Designing a minibinder against acyl carrier protein

This site on acyl carrier protein poses a mixed chemical problem. Aspartates and glutamates, which are costly to pull out of water, lie right beside exposed methionines, leucines and phenylalanines. A binder has to cover the greasy surface while leaving the nearby charges and backbone groups either solvated or paired.

Target sequence: MTTTADTILTEITGMLVEIVGDEFLLSEEVTMRTTFNEDLALESIEFVALAELLHHRYGSDVDLMGFLAEKDMDAILAMSVGELVTHIGRVTHTSLARAASASAPAAPAIPAAPSPSPTPAG

Starting binder, 64 residues: RRRPTIRERRLERRARLRGPREGFFFSFEYLMERIQPAVRRSGGETKEEVIRRVFAEVAREARR

Predicted structure:
């Protein structure tokens, strides 16, 4: 099964609800624009738990700490769920692409409705 | 009019159970304040290695 951004977002949302508790976080409240620090106020231990769940679900190809290491401080503090979803999509698509050259060349974005407006998913 | 945000609910609970200063100690900002000096002092580790060690240390302190 090809891993899409929508599928990845749904899975990460479930991990977050499990970590935080459904009395504090509803699945409908998480979007690609939701930030881990500003919106969720995610704690450091909860972020570690998320990293462990991601590793379990997607394997060692998904390395949250390595992803953070490539970002500067401001980018880490402002990181959104959507940035993580996109990263996972790229990493998992690259692993599948080695076996099959992907469903398209490695250039295209995930097929959502193409929007010519400045809003990427509108 | 609207329900409190996720952030507001979580911070209010933290303040009640742990106090505002302890809530800050578990925040992402606290984590980053640990990483910057560790990277500056590291004598042969990569930034990635420092981040992993500091992350694990902060998470362990948060659980004690």
């Amino acid at each position: 099964m090809t891993t899409t951004a929508d599928t990845i977002l749904t899975e990460i949302t479930g991990m977050l609800v499990e970590i935080v508790g459904d009395e504090f976080l509803l699945s409908e409240e998480v979007t690609m624009r939701t930030t881990f620090n500003e919106d969720l106020a995610l704690e450091s231990i909860e972020f570690v738990a998320l990293a462990e769940l991601l590793h379990h679900r997607y394997g060692s190809d998904v390395d949250l700490m390595g992803f953070l290491a490539e970002k500067d401080m401001d980018a880490i503090l402002a990181m959104s769920v959507g940035e993580l979803v996109t990263h996972i999509g790229r990493v998992t698509h690259t692993s599948l692409a080695r076996a099959a050259s992907a469903s398209a060349p490695a250039a295209p974005a995930i097929p959502a409705a193409p929007s010519p407006s400045p809003t990427p998913a509108g | 009019r609207r329900r409190p945000t996720i952030r507001e609910r979580r911070l209010e609970r933290r303040a009640r159970l742990r106090g505002p200063r302890e809530g800050f100690f578990f925040s992402f900002e606290y984590l980053m304040e640990r990483i910057q000096p560790a990277v500056r002092r590291s004598g042969g580790e990569t930034k990635e290695e420092v981040i992993r060690r500091v992350f694990a240390e902060v998470a362990r302190e948060a659980r004690r």

All structures and outcomes here are computed predictions, and none has been tested at the bench.

At the start, the binder's arginine-rich helix 1 lies along target residues from V20 to E46, helix 2 meets target S44, and helices 3 and 4 cover a largely hydrophobic surface including target F47, M65, M73 and L77. Each mutant is made from the best design so far and compared with it.

1. The first mutant carries E48→L and A62→G, both in helix 4. Binder E48 rests against target G66 and A69, near the like charge of D63, while A62 touches target I45. Against the target, this mutant is predicted to perform on par with the starting design, which stays. L48 contacts target M65 and A69, and G62 has no lasting contact. Relief of charge repulsion might offset the lost methyl group, or both changes might matter little here.

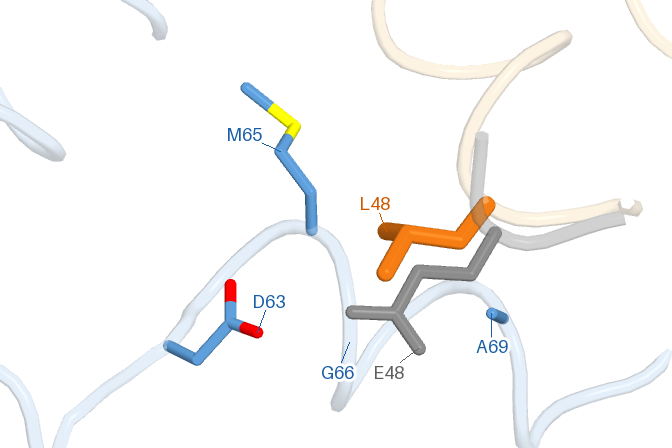
E48→L near target D63, M65, G66 and A69, with the old side chain gray, the new one orange and target residues blue. Only one of the repeated predictions is pictured each time, with dashes for its possible hydrogen bonds; the text goes by what most predictions agree on, which may be fewer bonds.

2. Next come K47→M and R63→L, also in helix 4. Binder K47 hydrogen-bonds to the backbone of target A69 and K71, whereas R63 has no steady partner. The binder ends up binding worse in the prediction, and both changes are dropped. No reliable bound arrangement emerges. Methionine cannot replace lysine's hydrogen bonds, which makes K47→M the likelier cause, though this pair doesn't isolate it.

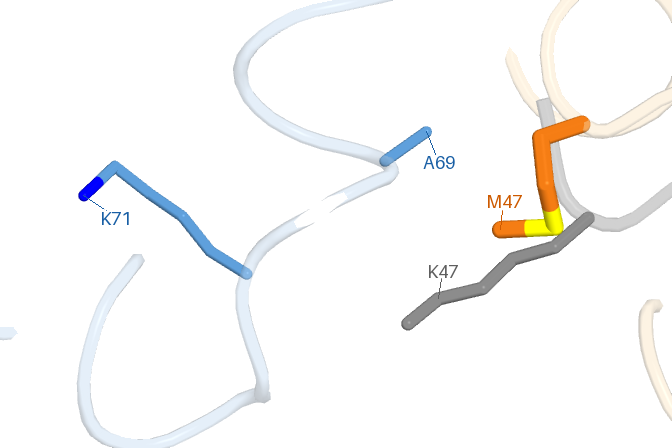
K47→M laid onto the earlier design's pose, beside target A69 and K71.

3. In helix 3, F28→Y is paired with M32→V. Binder F28 sits against target N37, F47, I76 and L77, and M32 against target M73, I76 and L77. This mutant is predicted to outperform the starting design and becomes the best design so far. Y28 keeps the old contacts, adds target F36 and L42, and hydrogen-bonds to the backbone of target I76 and, through its own backbone, L42. V32 keeps methionine's partners. A hydroxyl anchoring the ring is a plausible explanation, but valine may contribute too.

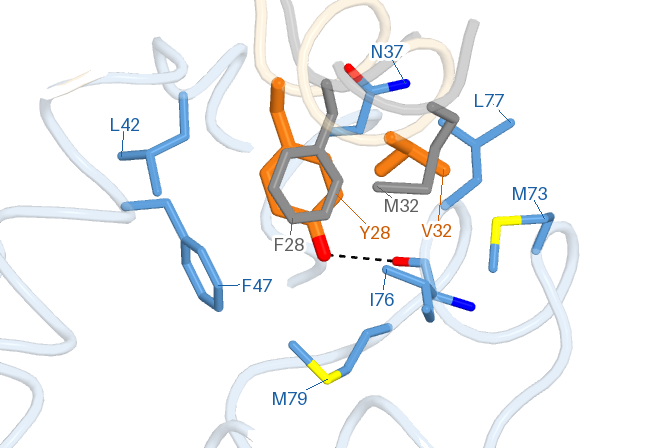
F28→Y and M32→V among target N37, L42, F47, M73, I76 and L77.

4. This mutant combines R7→E in helix 1 with R52→L in helix 4. Binder R7 hydrogen-bonds to the backbone of target N37 and D39 and touches E38 and A41, while R52 lies against target M65. The predicted effect on binding is a large reduction, so neither change is kept. The binder can't be placed with confidence. A new carboxylate beside target E38 and D39 would probably be repelled, although R52→L may share the blame.

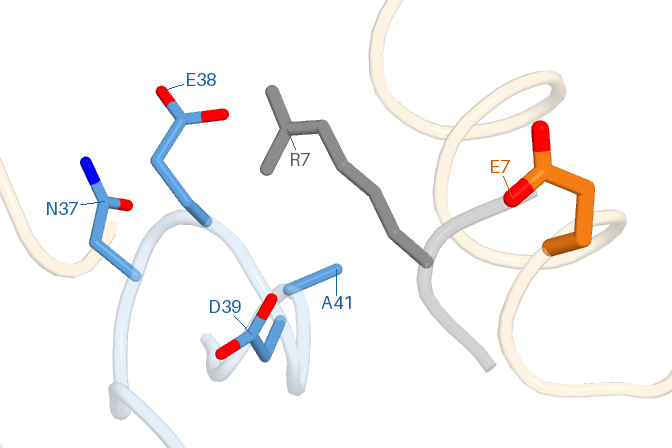
R7→E beside target N37, E38, D39 and A41.

5. L11→R replaces a helix 1 leucine that touches target A41. The change seems to hurt predicted binding, and leucine stays. R11 finds no steady partner, and farther away binder L31 and F55 lose their contacts with target F47 and A51, respectively. Apparently extra positive charge is little use without an acid to pair with, even on an acidic target.

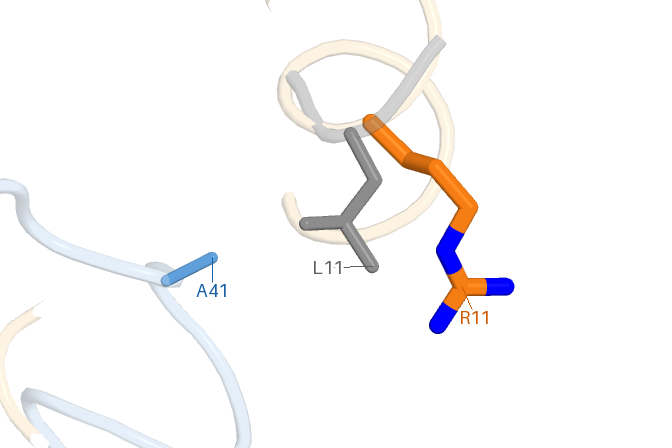
L11→R next to target A41.

6. Here F26→V in helix 2 comes with K47→E in helix 4. Binder F26 makes a main-chain hydrogen bond with target S44, and K47 bonds to the backbone of target A69 and K71. Once these changes are made, the binder is expected to grip the target far more loosely, and both are discarded. There is no trustworthy pose to inspect. Glutamate cannot donate hydrogen bonds to backbone carbonyls, and valine might distort helix 2, so either could be responsible.

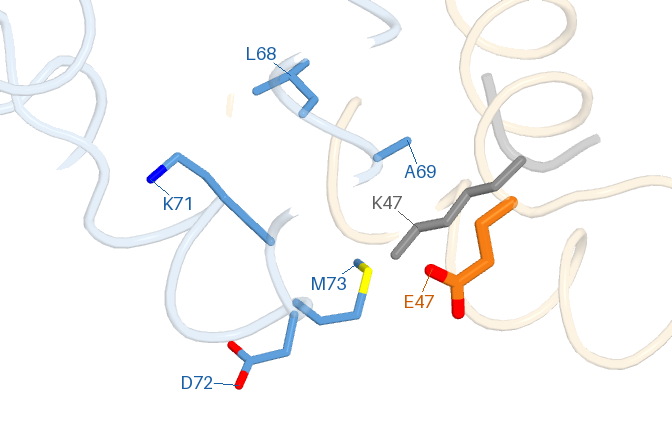
K47→E near target L68, A69, K71, D72 and M73.

7. L31→H in helix 3 is combined with I51→M in helix 4. Binder L31 touches target S44 and F47, and I51 touches target M65, L68 and A69. This mutant performs far worse in the prediction than the best design so far and is set aside. Its placement on the target is uncertain. Burying polar histidine against a phenylalanine is probably costly, and flexible methionine may fill isoleucine's space poorly, but the effects can't be separated.

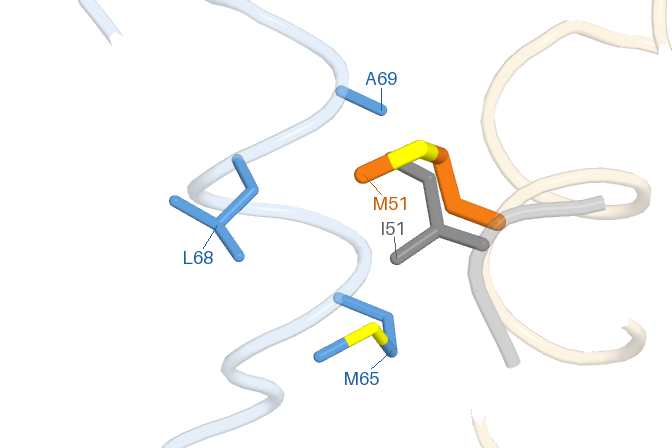
I51→M against target M65, L68 and A69.

8. R14→F changes a helix 1 arginine that forms a salt bridge with target E43 and hydrogen-bonds to the backbone of target A41. The binder ends up with weaker predicted binding, so R14 remains. F14 still leans on target E43 but makes neither polar interaction. This suggests that the position needs charge or hydrogen-bond donors more than bulk.

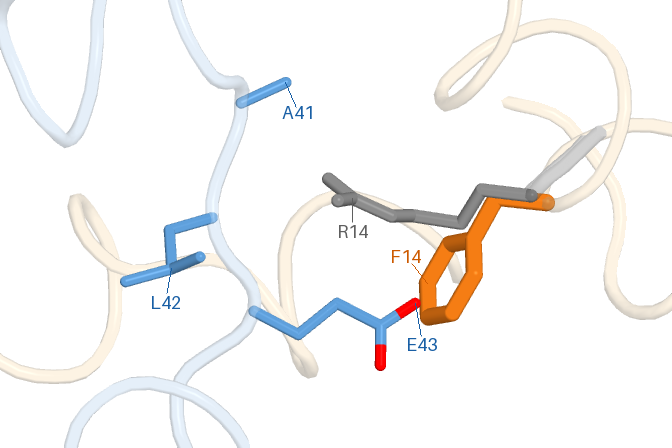
R14→F beside target A41, L42 and E43.

9. R9→V and R10→H alter neighbors in helix 1. Binder R9 pairs with target E29 and bonds to the backbone of F24. Binder R10 pairs with target E46, bonds to the backbone of L40 and A41, and touches V20 and F24. The mutant is computed to underperform the best design so far and is dropped. V9 touches target E23 and S27, while H10 keeps target V20 and hydrogen-bonds to L40 and E46. The binder's N-terminal contacts also shift, and the new set probably fails to repay the lost salt bridges.

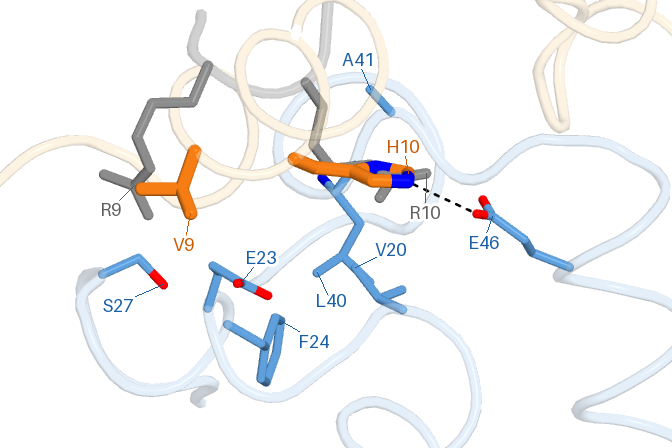
R9→V and R10→H with target V20, E23, F24, S27, L40, A41 and E46.

10. R7→A shortens the helix 1 residue that touches target E38 and A41 and bonds to the backbone of N37 and D39. The predicted effect on binding is an improvement, and the change is carried forward. A7 retains only the main-chain hydrogen bond to target D39. Elsewhere, binder R13 gains a salt bridge with target E23 as R9 loses its own with target E29. The contacts don't clearly explain the gain, though a small, helix-favoring residue may let this segment settle more easily.

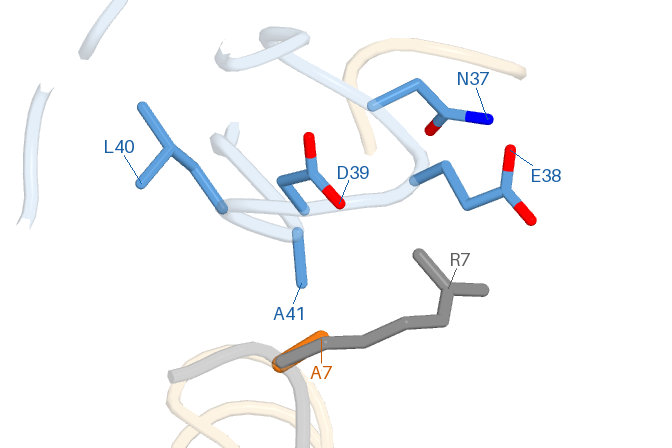
R7→A alongside target N37, E38, D39, L40 and A41.

11. K47→E now appears alone, replacing the helix 4 lysine that bonds to the backbone of target A69 and K71. It seems to hurt predicted binding badly, and lysine is kept. No dependable pose results, so this change needs no help from F26→V to do damage. Together with the methionine mutant, it suggests that the target backbone here wants a positively charged hydrogen-bond donor.

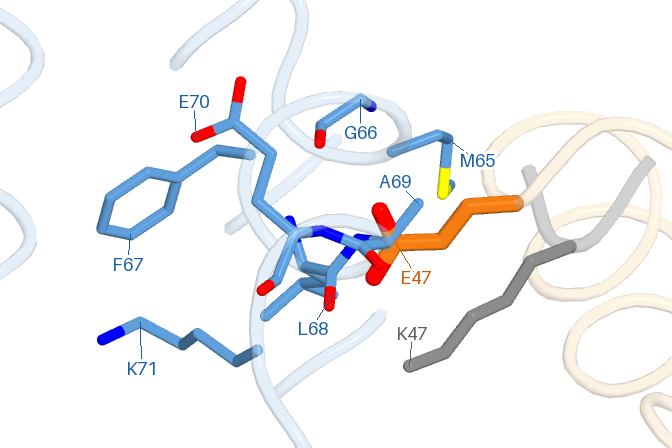
K47→E laid onto the earlier design's pose, with target residues M65 through K71.

12. F55→Y adds a hydroxyl to a helix 4 ring nestled among target F47, V48, M65 and L68. With it, the binder is expected to hold the target far more loosely, so F55 stays. Y55 touches target V48, A51 and M65 but loses F47 and L68. Unlike binder Y28, it gains no hydrogen bond to the target, and the unpaired hydroxyl likely pushes the ring out of its hydrophobic seat.

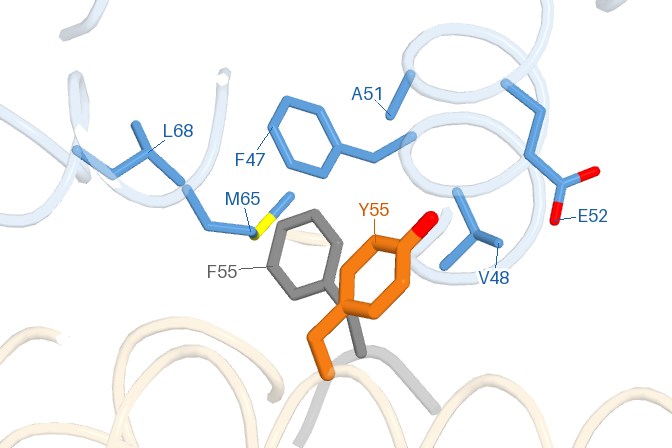
F55→Y among target F47, V48, A51, M65 and L68.

13. A59→K lengthens a helix 4 residue that only grazes target I45 and V48. Against the target, this mutant is predicted to perform better, and it becomes the best design so far. K59 lies along target V48 and E52 and forms a salt bridge with the latter. Lysine seems well suited to this boundary, with its methylenes covering the valine and its charged tip reaching the acid.

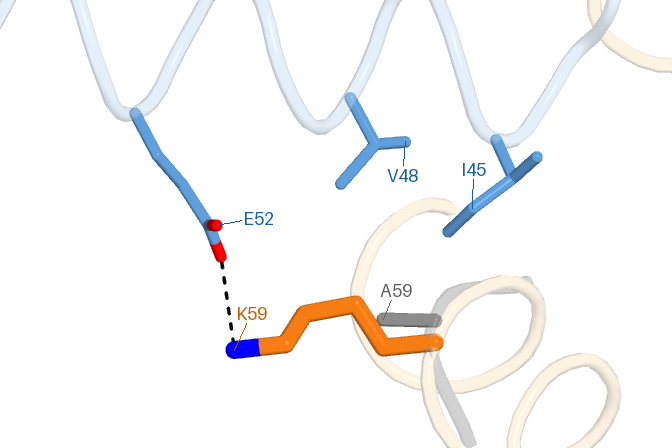
A59→K near target I45, V48 and E52.

14. E48→D removes a methylene from the helix 4 glutamate that touches target M65 and G66 near D63. The binder ends up binding worse by prediction, and E48 is retained. D48 no longer sits close to target D63, but it touches only M65. Since leucine was tolerated here alongside A62→G, packing and helix stability may matter more than charge, and aspartate is poorer at both.

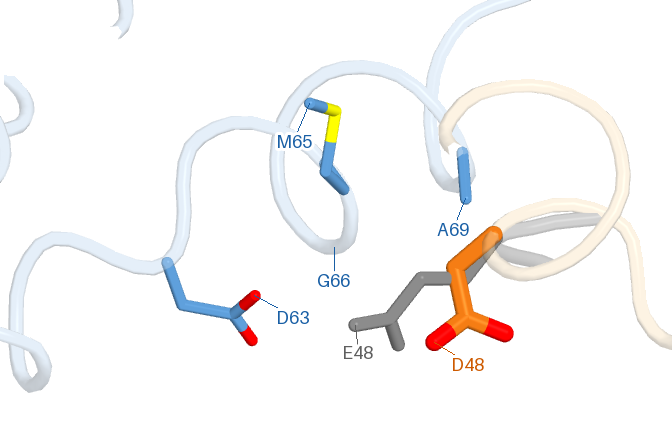
E48→D near target D63, M65, G66 and A69.

15. This mutant carries L11→I in helix 1 and V32→I in helix 3. Binder L11 touches target A41, and V32 touches target M73, I76 and L77. It falls short of the best design so far in computed binding and isn't kept. I11 still meets target A41, while I32 loses target L77. That loss may be the cause, though branching close to the backbone at binder position 11 could also strain the helix.

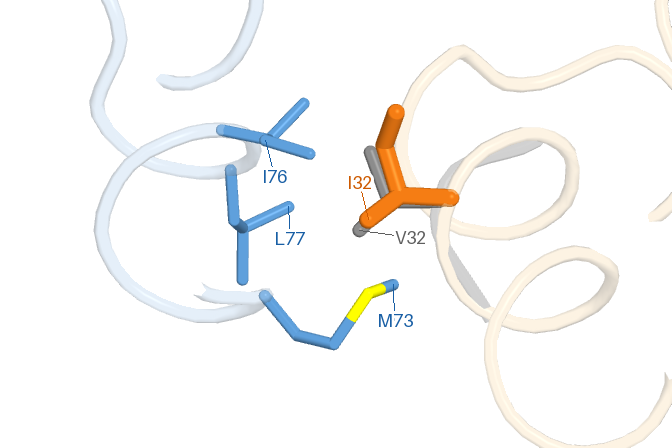
V32→I against target M73, I76 and L77.

16. V39→L in helix 3 comes with G43→P in the following loop. Neither binder residue has a steady contact with the target. The computed effect on binding is an improvement, and both changes are carried forward. The new residues also stay off the target, so contacts don't explain the result. Leucine may favor the helix and proline may stiffen the loop, helping to hold helices 3 and 4 in position.

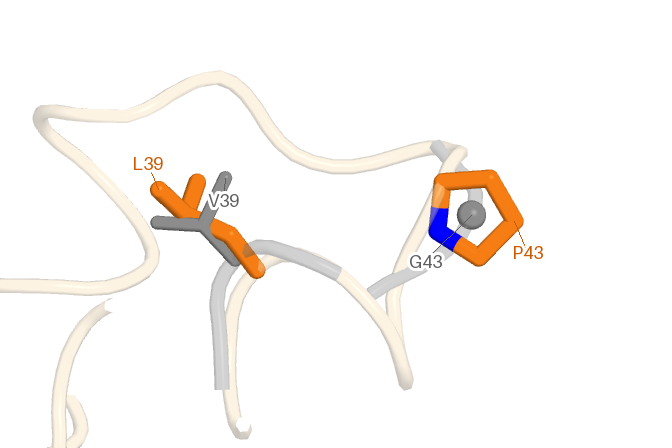
V39→L and G43→P, with no target residue near enough to draw.

17. A62→G is now made alone, at the helix 4 alanine resting on target I45. It seems to hurt modelled binding severely, so alanine stays. G62 only brushes target I45, and glycine may also fray the helix end. The same change was part of the neutral first mutant, so either E48→L compensated there or its cost depends on the rest of the design.

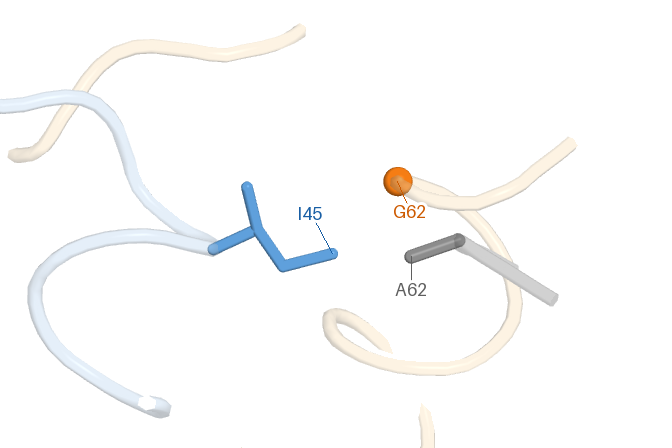
A62→G beside target I45.

18. Y30→G in helix 3 is paired with R64→Q at the binder's C terminus, and neither original residue holds a contact with the target. Once they are changed, the predicted grip is far looser, and neither change is adopted. The new residues also lack target partners, and the scattered contact shifts elsewhere don't account for the drop. Glycine within helix 3 may destabilize the support for binder Y28 and L31, though the pair doesn't prove it.

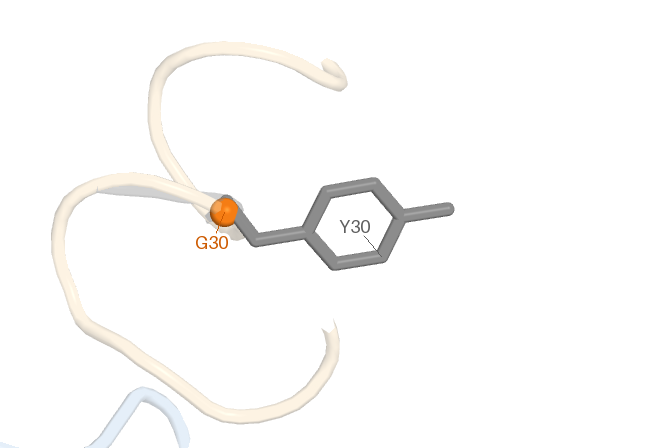
Y30→G, with no target residue close enough to show.

The best design overall is mutant 16, which carries R7→A, F28→Y, M32→V, V39→L, G43→P and A59→K and is predicted to bind far better than the start.

Final sequence: RRRPTIAERRLERRARLRGPREGFFFSYEYLVERIQPALRRSPGETKEEVIRRVFAEVKREARR

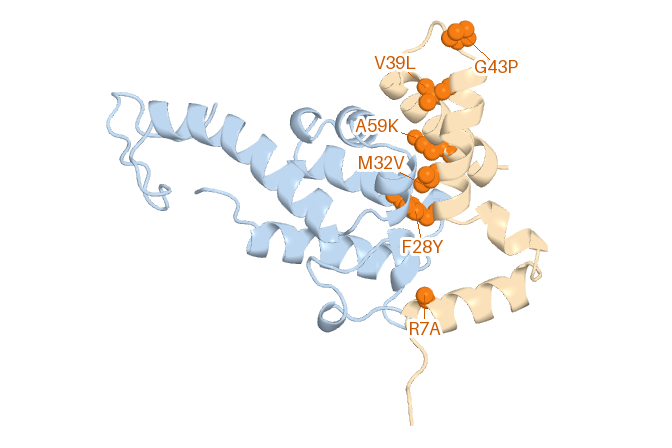
The final complex, with the target pale blue, the binder pale orange and side chains that differ from the start as orange spheres.

For this target, the predictions favor a hydrophobic center surrounded by polar groups with specific partners. In the center, binder F55, L31 and I51 cover target F47, V48, M65 and L68, V32 meets target I76 and L77, and A62 rests on target I45. Tyrosine suits binder position 28, where it can bond to the target backbone, while position 55 prefers plain phenylalanine.

Around that center, they favor arginine at binder positions 10 and 14 for target E46 and E43, lysine at 59 for target E52, and lysine at 47 for the backbone of target A69 and K71. Alanine is enough at binder position 7, leucine suits 11, and the L39 and P43 pair appears to help from outside the interface. The evidence for binder positions 10, 28, 31, 32 and 51 comes only from paired changes and is less certain.

The predictions argue against an acid at binder position 47 and probably 7, aspartate at 48, unpaired polar groups in the hydrophobic center, added positive charge with no acid to meet, and, in most cases, glycine in the helices that carry the interface.